Supplementary note: sequential substitutions in a nanobody modelled against a DUF2283 domain-containing protein

The site considered here, on a DUF2283 domain-containing protein from the Microgenomates group, poses a mixed chemical problem. Its strands present a greasy surface of aliphatic, methionine and phenylalanine side chains, while acidic residues crowd one edge and basic residues lie close by. A binder must therefore bury hydrophobic side chains in the middle and place charges of the correct sign around them. The binder is a nanobody, a single antibody domain that makes contact mainly through three loops, CDR1 to CDR3. Every verdict on binding below rests on a computed estimate of the interface, and the structures are likewise models; nothing was measured.

Target sequence: MARVKYRYDQEDDVLMVFLGKGKIDDAQQSGNIISHLSAKGELLLLEILNASKFLKETSEVFPKEVKQQALAS

Starting nanobody sequence: EVQLVESGGGLVQPGGSLRLSCAASDYINIIIKMGWYRQAPGKGREFVAAISLSGSTRYADSVKGRFTISRDNSKNTVYLQMNSLRAEDTAVYYCAADNSGTYGFAYWGQGTQVTVSS

Co-folded model of the target and the binder:
């Protein structure tokens, strides 16, 4: 099973999702998510900006019952 | 392992400018944050500036408006543009890095001397 590494930066409110190793060569931003790529185009890191707000807004979209059912499966 | 190589220090008159550079040599781990610290003789090492991978910057109050940190991620290189230099900016300036294999600034360069004197 692949182990996804996470790091939360409280100062900047950024959640980092480490998907690979290597040198960042390129970055692409879509909304509050920055995708960092290697020179070969491999996705190495996702930065989720305003992470606390992002998680709150995601929670507010889903009813409690739906979230609880998804977490139980 | 991370090796940090600083350059750009020197002697400058008050009001002058210098640009520091620091290249990191790690192609295994992602360099998350890079920054600059400084140490004047007989004093502790003090924070100057830092920049995140996404470009978010932080500055010590003593340098805001005079120093600008920037970063070229494709070169793993951080820069410090120092303008309006004052005598109190005289110090050894150290590059520091926080990579994906550590928490906090765990890697340090050898330092480069900046001297502001008339």
């Amino acid at each position: 099973m692949a182990r996804v590494k996470y790091r939360y930066d409280q100062e900047d409110d950024v959640l980092m999702v480490f998907l690979g190793k290597g040198k960042i060569d390129d970055a692409q931003q879509s909304g509050n998510i920055i995708s960092h790529l290697s020179a070969k185009g491999e996705l190495l890191l996702l930065e989720i900006l305003n992470a606390s707000k992002f998680l709150k807004e995601t929670s507010e979209v889903f009813p409690k019952e739906v979230k609880q059912q998804a977490l139980a499966s | 392992e991370v090796q940090l190589v600083e350059s750009g220090g020197g002697l400058v008159q008050p009001g002058g400018s210098l640009r520091l550079s620091c290249a990191a040599s790690d192609y295994i781990n992602i360099i998350i944050k890079m920054g600059w610290y400084r140490q004047a003789p007989g004093k502790g090492r003090e924070f100057v500036a830092a920049i995140s991978l996404s470009g978010s910057t932080r500055y010590a109050d003593s340098v805001k408006g005079r120093f600008t940190i920037s970063r070229d991620n494709s070169k793993n290189t951080v820069y410090l543009q120092m303008n309006s230099l004052r005598a109190e900016d005289t110090a050894v300036y150290y590059c520091a890095a926080d990579n994906s294999g550590t928490y906090g600034f765990a890697y340090w360069g050898q330092g480069t001397q900046v001297t502001v004197s008339s």

Residues are numbered sequentially along each chain as shown. In the starting model, the binder's CDR1 residues Ile30 and Ile32 covered target residues Phe18, Ile24, Leu44, Leu45 and Met16, and its Lys33 formed salt bridges with target Asp9, Glu11 and Asp12. From CDR2, Leu53 lay against target Ile24, His36 and Glu47, while Arg58 paired with Glu11 and Asp12. In CDR3, Asp98 faced target Arg7, which Tyr103 also contacted. Each trial below changed one or two binder residues in the running best, which at the outset was the starting design.

Trial 1 combined p.Ser54Lys + p.Asp98Thr. Ser54, in CDR2, made only slight contact with target Ile34 and Glu47, whereas Asp98, in CDR3, held a salt bridge with target Arg7. Here p.Ser54Lys + p.Asp98Thr was predicted to lower binding, and the running best was unchanged. The model did not place the variant reliably, so its new contacts cannot be described. Threonine has no charge to offer Arg7, which may have contributed, but the two substitutions were not separated.

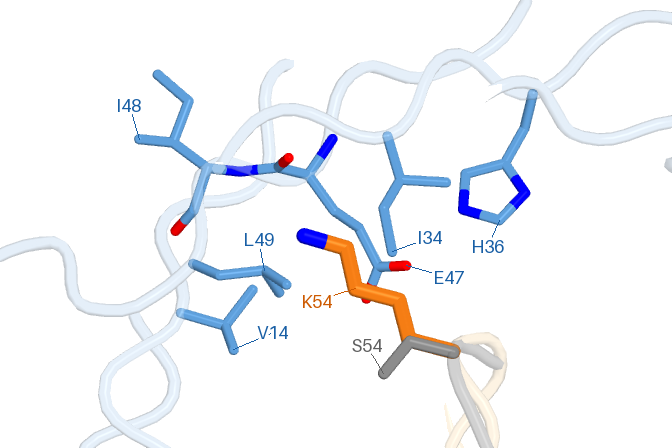
Close-up of p.Ser54Lys laid onto the earlier design's pose, with the old side chain in gray, the new one in orange and target residues, including Ile34 and Glu47, in blue. Each close-up shows one of several predicted models, with close polar atoms joined by dashes; only those that persist from model to model count as bonds in the text.

Trial 2 tested p.Asp98Glu alone, at the CDR3 position whose aspartate formed the salt bridge with target Arg7. Seemingly, the p.Asp98Glu variant's predicted affinity for the target, compared with that of the running best, was about the same; the substitution was not adopted. Glu98 kept the salt bridge with Arg7, and the backbone hydrogen bond of binder Ser100 moved from target Lys5 to Arg7. The two acids carry the same charge, which probably explains the small effect.

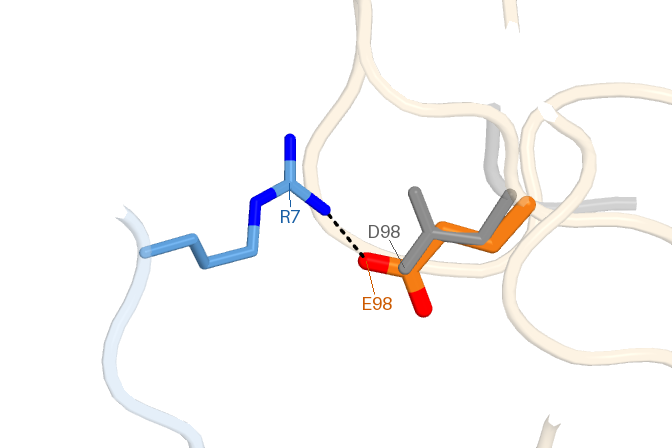
Close-up of p.Asp98Glu beside target Arg7.

Trial 3 was p.Arg58Leu. In CDR2, Arg58 lay against target Glu11, hydrogen-bonded to its backbone, and formed salt bridges with Glu11 and Asp12. The predicted effect of p.Arg58Leu on binding was unfavorable, and Arg58 was retained. No dependable placement of the variant emerged. An uncharged leucine cannot pair with the two acids, a likely reason for the loss.

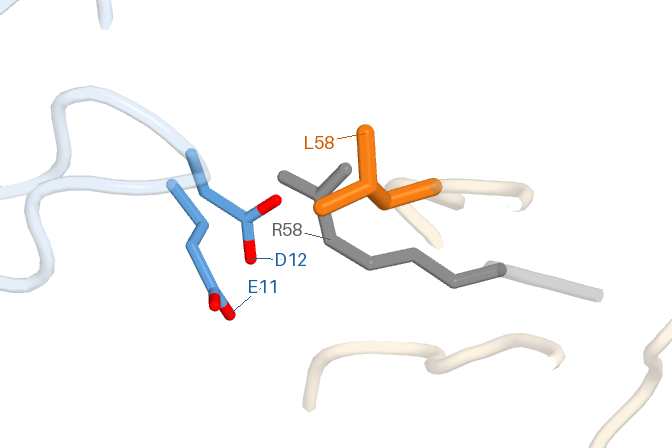
Close-up of p.Arg58Leu near target Glu11 and Asp12.

Trial 4 joined p.Ser52Asp + p.Ser100Asp. Ser52, in CDR2, grazed target Asp12; Ser100, in CDR3, made a backbone hydrogen bond to target Lys5 and rested against Phe18. For p.Ser52Asp + p.Ser100Asp, predicted binding deteriorated versus the running best, which stayed as it was. The variant's pose was too uncertain to read. A new negative charge at position 52, near Asp12, may have been unwelcome, although the pair does not show which substitution mattered.

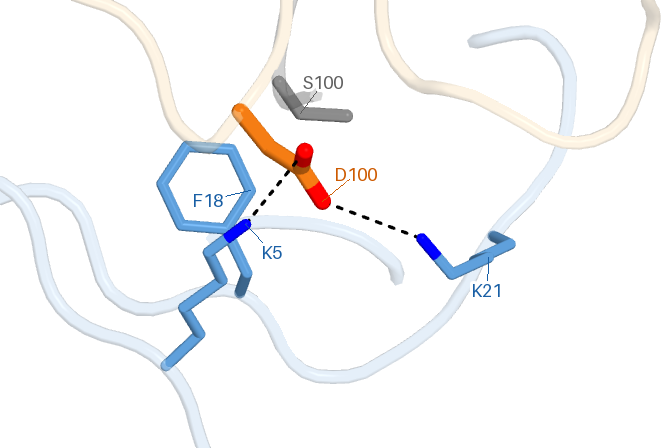
Close-up of p.Ser100Asp with target Lys5, Phe18 and Lys21.

Trial 5 examined p.Ile32Val in CDR1, where Ile32 covered target Met16 and Phe18. Relative to the running best, the predicted affinity of this binder for the target was neither clearly raised nor clearly lowered, and Ile32 remained. Val32 touched the same two residues. Valine is slightly smaller but equally nonpolar, which fits the near-neutral result.

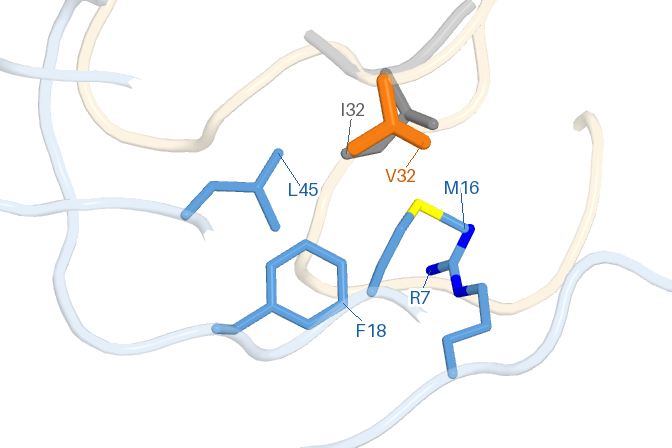
Close-up of p.Ile32Val with target Arg7, Met16, Phe18 and Leu45.

Trial 6 combined p.Ser56Tyr + p.Asp98Glu. Ser56, in CDR2, hydrogen-bonded to target Asp12, and Asp98 again formed its salt bridge with target Arg7. Here p.Ser56Tyr + p.Asp98Glu was predicted to raise binding, and both substitutions were carried forward. Tyr56 now lay against target Asp12 and Val14, while Glu98 preserved the link to Arg7. Binder Ser54 gained a hydrogen bond to target Glu47, the backbone of Ser100 bonded to Arg7, and Lys33 lost its salt bridge with Asp12. Because p.Asp98Glu alone had made little difference in the same background, the gain probably came mostly from Tyr56, whose larger aromatic side chain can cover more nonpolar surface.

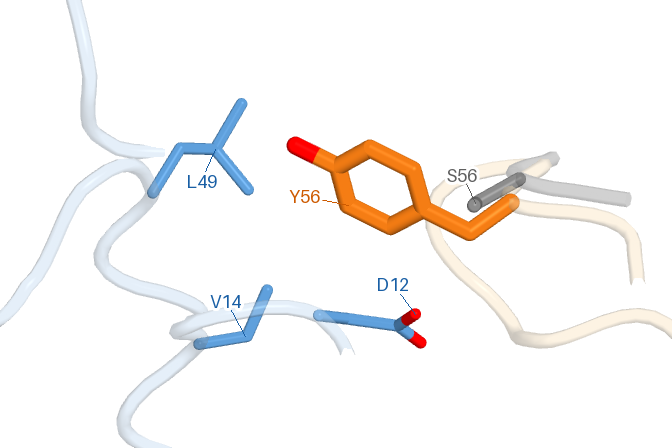
Close-up of p.Ser56Tyr with target Asp12, Val14 and Leu49.

Trial 7 was p.Ile30Phe, in CDR1. Ile30 sat against target Ile24, Leu44 and Leu45. Seemingly, the p.Ile30Phe variant's predicted affinity for the target, compared with that of the running best, was higher, and Phe30 was carried forward. The new side chain contacted Phe18, Ile24 and Leu44. The backbone of binder Asn99 gained a hydrogen bond to target Arg7, while Ile32 gave up its contact with Phe18. A larger aromatic group suits this nonpolar patch, a plausible source of the gain.

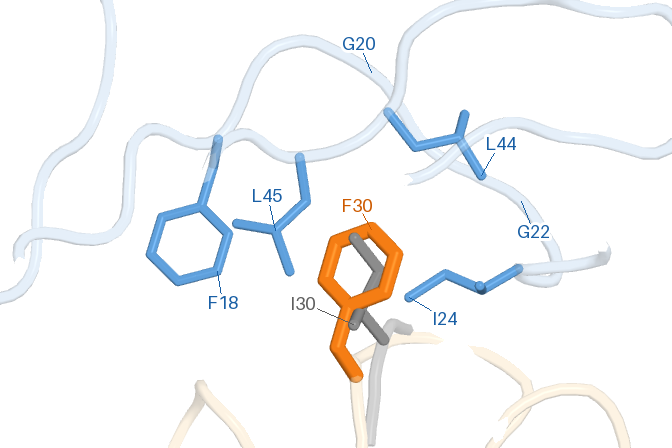
Close-up of p.Ile30Phe among target Phe18, Gly20, Gly22, Ile24, Leu44 and Leu45.

Trial 8 paired p.Ser54Ala + p.Asn99Asp. Ser54 bonded to target Glu47 through both its backbone and its side chain, and Asn99, in CDR3, made a backbone hydrogen bond to target Arg7. The predicted effect of p.Ser54Ala + p.Asn99Asp on binding was favorable, and both substitutions were carried forward. The two backbone hydrogen bonds survived, but the serine side chain's bond was gone, and Arg58 lost its hydrogen bond to the Glu11 backbone and its salt bridge with Asp12. These contacts do not account for the gain. An added negative charge near Arg7 may have helped, but the pair was never split.

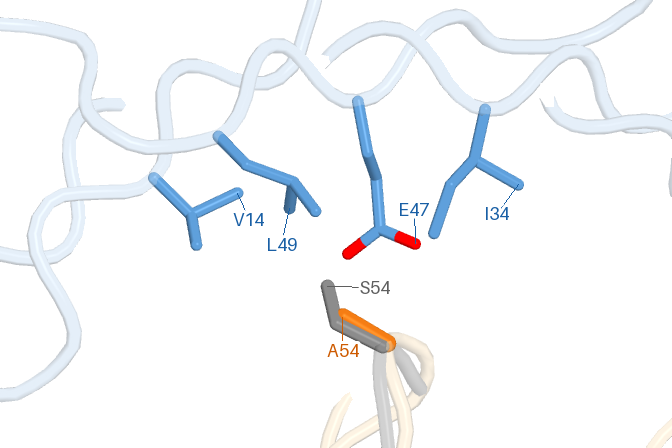
Close-up of p.Ser54Ala with target Val14, Ile34, Glu47 and Leu49.

Trial 9 joined p.Tyr56Ser + p.Tyr103Glu. Tyr56 covered target Asp12, Val14 and Leu49, and Tyr103, in CDR3, lay against Arg7. For p.Tyr56Ser + p.Tyr103Glu, predicted binding deteriorated greatly versus the running best, which was kept. Ser56 hydrogen-bonded to Asp12 and still touched it, but no longer reached Val14 or Leu49; Glu103 had only faint contact with Arg7. Lost nonpolar coverage at position 56 is a likely contributor, though the share of each substitution is unknown.

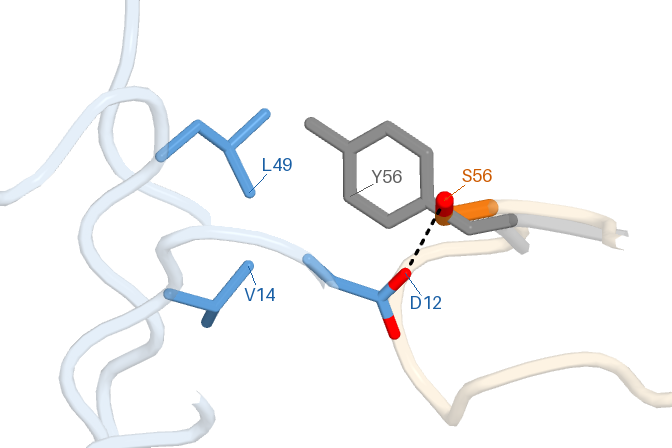
Close-up of p.Tyr56Ser with target Asp12, Val14 and Leu49.

Trial 10 was p.Ile32Leu, in CDR1, where Ile32 now rested on target Arg7 and Met16. Relative to the running best, the predicted affinity of this binder for the target was raised, and Leu32 was carried forward. Leucine touched the same two residues. The two side chains are similar in size and polarity, and the contacts leave the improvement unexplained.

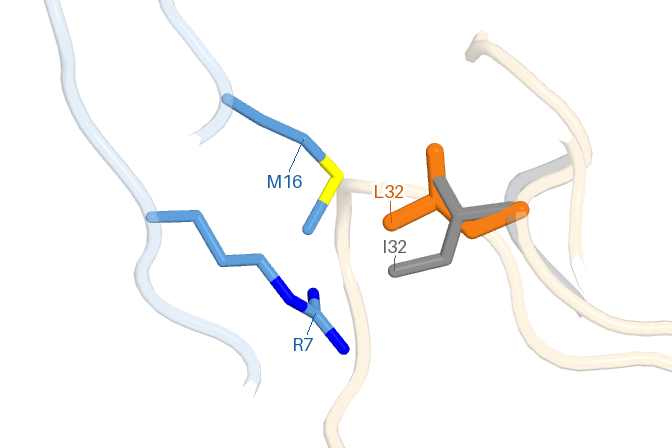
Close-up of p.Ile32Leu with target Arg7 and Met16.

Trial 11 combined p.Phe30Ile + p.Tyr56Arg. Phe30 lay against target Phe18, Ile24, Leu44 and Leu45, and Tyr56 against Asp12, Val14 and Leu49. Here p.Phe30Ile + p.Tyr56Arg was predicted to lower binding strongly, and neither substitution was kept. Ile30 lost Phe18 but held the other three residues. Arg56 hydrogen-bonded to the Asp12 backbone and touched that residue alone. New contacts appeared elsewhere: a backbone-to-backbone hydrogen bond from binder Ile28 to target Gly22, a backbone hydrogen bond from Ser74 to Lys23, and contact between Leu32 and Phe18. They evidently did not offset the loss, which may reflect reduced nonpolar coverage at both positions.

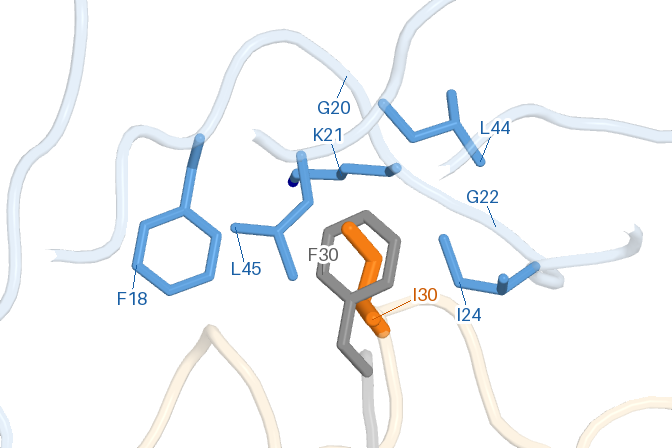
Close-up of p.Phe30Ile with target Phe18, Gly20, Lys21, Gly22, Ile24, Leu44 and Leu45.

Trial 12 tried p.Phe30Ile + p.Tyr56Ser, starting from the same contacts of Phe30 and Tyr56. Seemingly, the p.Phe30Ile + p.Tyr56Ser variant's predicted affinity for the target, compared with that of the running best, was far lower, and the running best stood. Ile30 again kept Ile24, Leu44 and Leu45 but not Phe18, and Ser56 retained only a hydrogen bond to Asp12. Ile28 bonded to the Gly22 backbone, and Leu32 exchanged Arg7 for Phe18. Two smaller side chains probably left more of the nonpolar surface uncovered, but their effects cannot be divided.

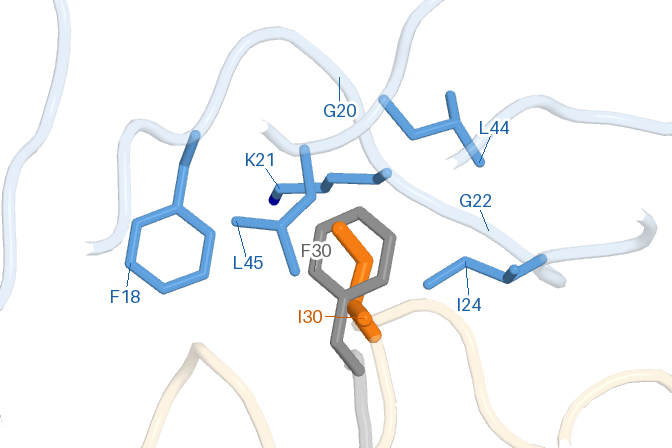
Close-up of p.Phe30Ile, here made together with p.Tyr56Ser, with target Phe18, Gly20, Lys21, Gly22, Ile24, Leu44 and Leu45.

Trial 13 paired p.Leu32Met + p.Arg58Asn. Leu32 rested on target Arg7 and Met16; Arg58 lay against Glu11 and formed a salt bridge with it. The predicted effect of p.Leu32Met + p.Arg58Asn on binding was unfavorable, so both original residues remained. Met32 made only light contact with Arg7, Met16 and Leu45, and Asn58 had no lasting contact with the target. Loss of the positive charge opposite Glu11 is one likely factor, but the weaker contact at position 32 may be another.

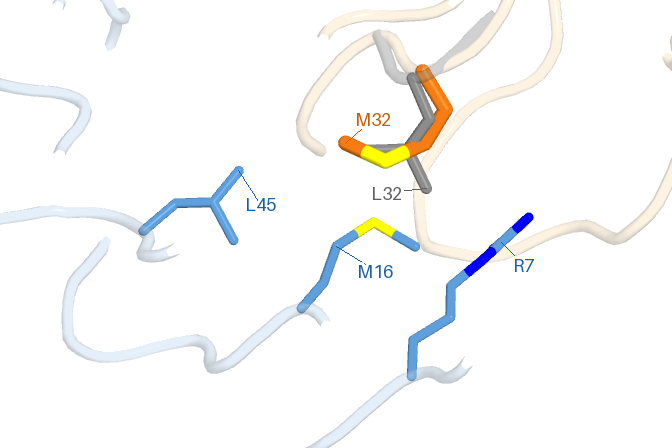
Close-up of p.Leu32Met with target Arg7, Met16 and Leu45.

Trial 14 tested p.Tyr56Arg alone, replacing the tyrosine that covered target Asp12, Val14 and Leu49. For p.Tyr56Arg, predicted binding deteriorated versus the running best, and Tyr56 was retained. Arg56 stayed against Asp12 and formed a salt bridge with it, but lost Val14 and Leu49. The new charge pair apparently did not make up for the missing nonpolar contact.

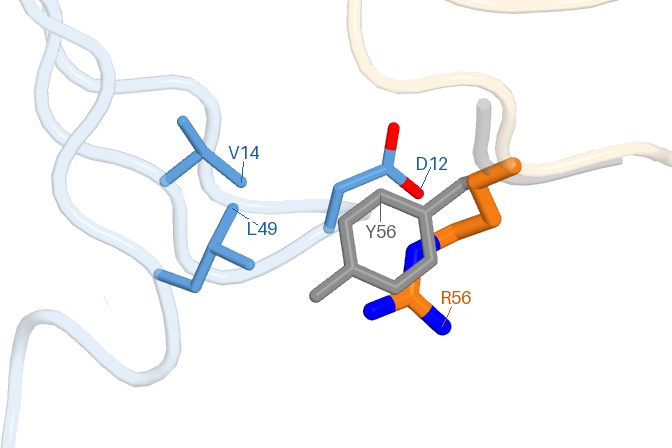
Close-up of p.Tyr56Arg with target Asp12, Val14 and Leu49.

Trial 15 joined p.Leu53Asn + p.Tyr56Met. Leu53, in CDR2, lay against target Ile24, His36 and Glu47, and Tyr56 against Asp12, Val14 and Leu49. Relative to the running best, the predicted affinity of this binder for the target was greatly lowered, and the running best was unchanged. Met56 reached the same three residues as tyrosine, but Asn53 had only weak contact with His36, Leu45 and Glu47, and framework residue Ser74 lost its contact with target Asp25. Polar asparagine is a poor substitute for leucine on a greasy surface, a likely part of the cause, though Met56 may also have contributed.

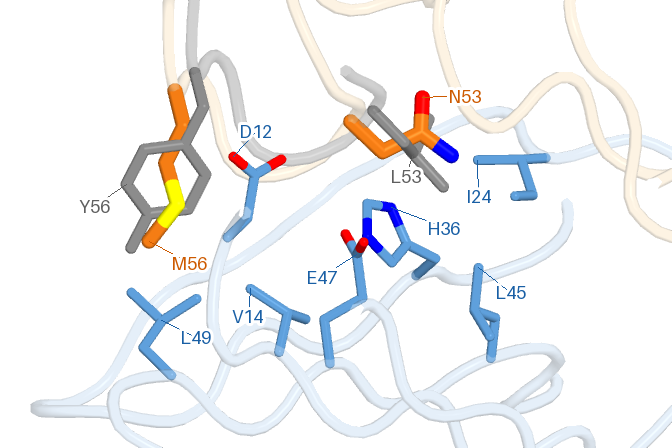
Close-up of p.Leu53Asn + p.Tyr56Met with target Asp12, Val14, Ile24, His36, Leu45, Glu47 and Leu49.

Trial 16 was p.Leu53Lys alone, at the position contacting target Ile24, His36 and Glu47. Here p.Leu53Lys was predicted to lower binding strongly, and Leu53 was kept. Lys53 lay against His36, Leu45 and Glu47 but lost Ile24, and Ser74 again lost Asp25. Despite the nearby acid, no salt bridge with Glu47 appeared; the cost of burying a charge among nonpolar groups may explain the drop.

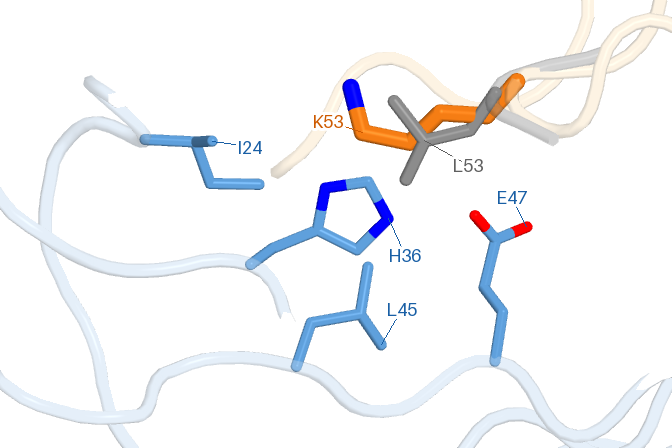
Close-up of p.Leu53Lys with target Ile24, His36, Leu45 and Glu47.

Trial 17 combined p.Leu53Phe + p.Arg58Thr. Leu53 made the contacts just described, and Arg58 lay against target Glu11 in a salt bridge. Seemingly, the p.Leu53Phe + p.Arg58Thr variant's predicted affinity for the target, compared with that of the running best, was far lower, and neither substitution was adopted. Phe53 kept Ile24, His36 and Glu47 and added Leu45, whereas Thr58 scarcely met Glu11. Binder Tyr27 lost Lys23, and Ser74 lost Asp25. The missing charge at position 58 is a plausible contributor, but the cost of the bulkier Phe53 cannot be judged separately.

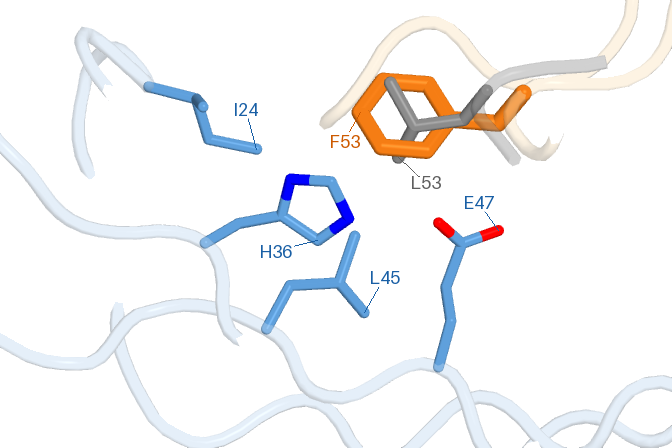
Close-up of p.Leu53Phe with target Ile24, His36, Leu45 and Glu47.

The overall best was therefore the design reached in trial 10, which differs from the start by p.Ile30Phe + p.Ile32Leu + p.Ser54Ala + p.Ser56Tyr + p.Asp98Glu + p.Asn99Asp. Its predicted binding was far better than that of the starting design, with moderate confidence in the modelled interface.

Best nanobody sequence: EVQLVESGGGLVQPGGSLRLSCAASDYINFILKMGWYRQAPGKGREFVAAISLAGYTRYADSVKGRFTISRDNSKNTVYLQMNSLRAEDTAVYYCAAEDSGTYGFAYWGQGTQVTVSS

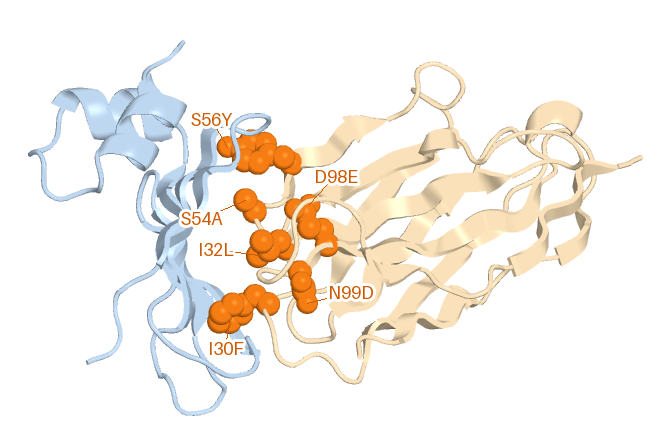
The whole final complex, with the target in pale blue, the binder in pale orange and the side chains that differ from the start as orange spheres.

Taken together, the predictions favor a binder that covers the target's nonpolar strands from CDR1 and CDR2 and meets its charges at the rim. Position 30 favors a large aromatic side chain: phenylalanine improved on isoleucine when tested alone, and both returns to isoleucine accompanied large losses, though always with a change at position 56. Position 56 favors tyrosine, which reaches Val14 and Leu49; arginine alone was worse despite its salt bridge with Asp12, and serine fared badly in combinations. Methionine there remains unresolved. Position 32 favors a compact aliphatic residue, with leucine ahead of isoleucine and valine close to isoleucine; methionine was tested only in a losing pair.

Position 53 favors leucine. Lysine alone was strongly unfavorable, while asparagine and phenylalanine appeared only in losing pairs. Position 58 favors arginine facing Glu11: leucine alone was worse, and asparagine and threonine also lost, each beside another substitution. Position 98 favors an acid opposite Arg7, with aspartate and glutamate nearly equivalent. Alanine at 54 and aspartate at 99 are supported only as a pair, and tyrosine at 103 only by one joint trial. Lys33, which faces the acidic edge, was never varied. The predictions advise against placing charge at position 53, trading nonpolar coverage at position 56 for a polar contact with Asp12, or removing the positive charge at position 58.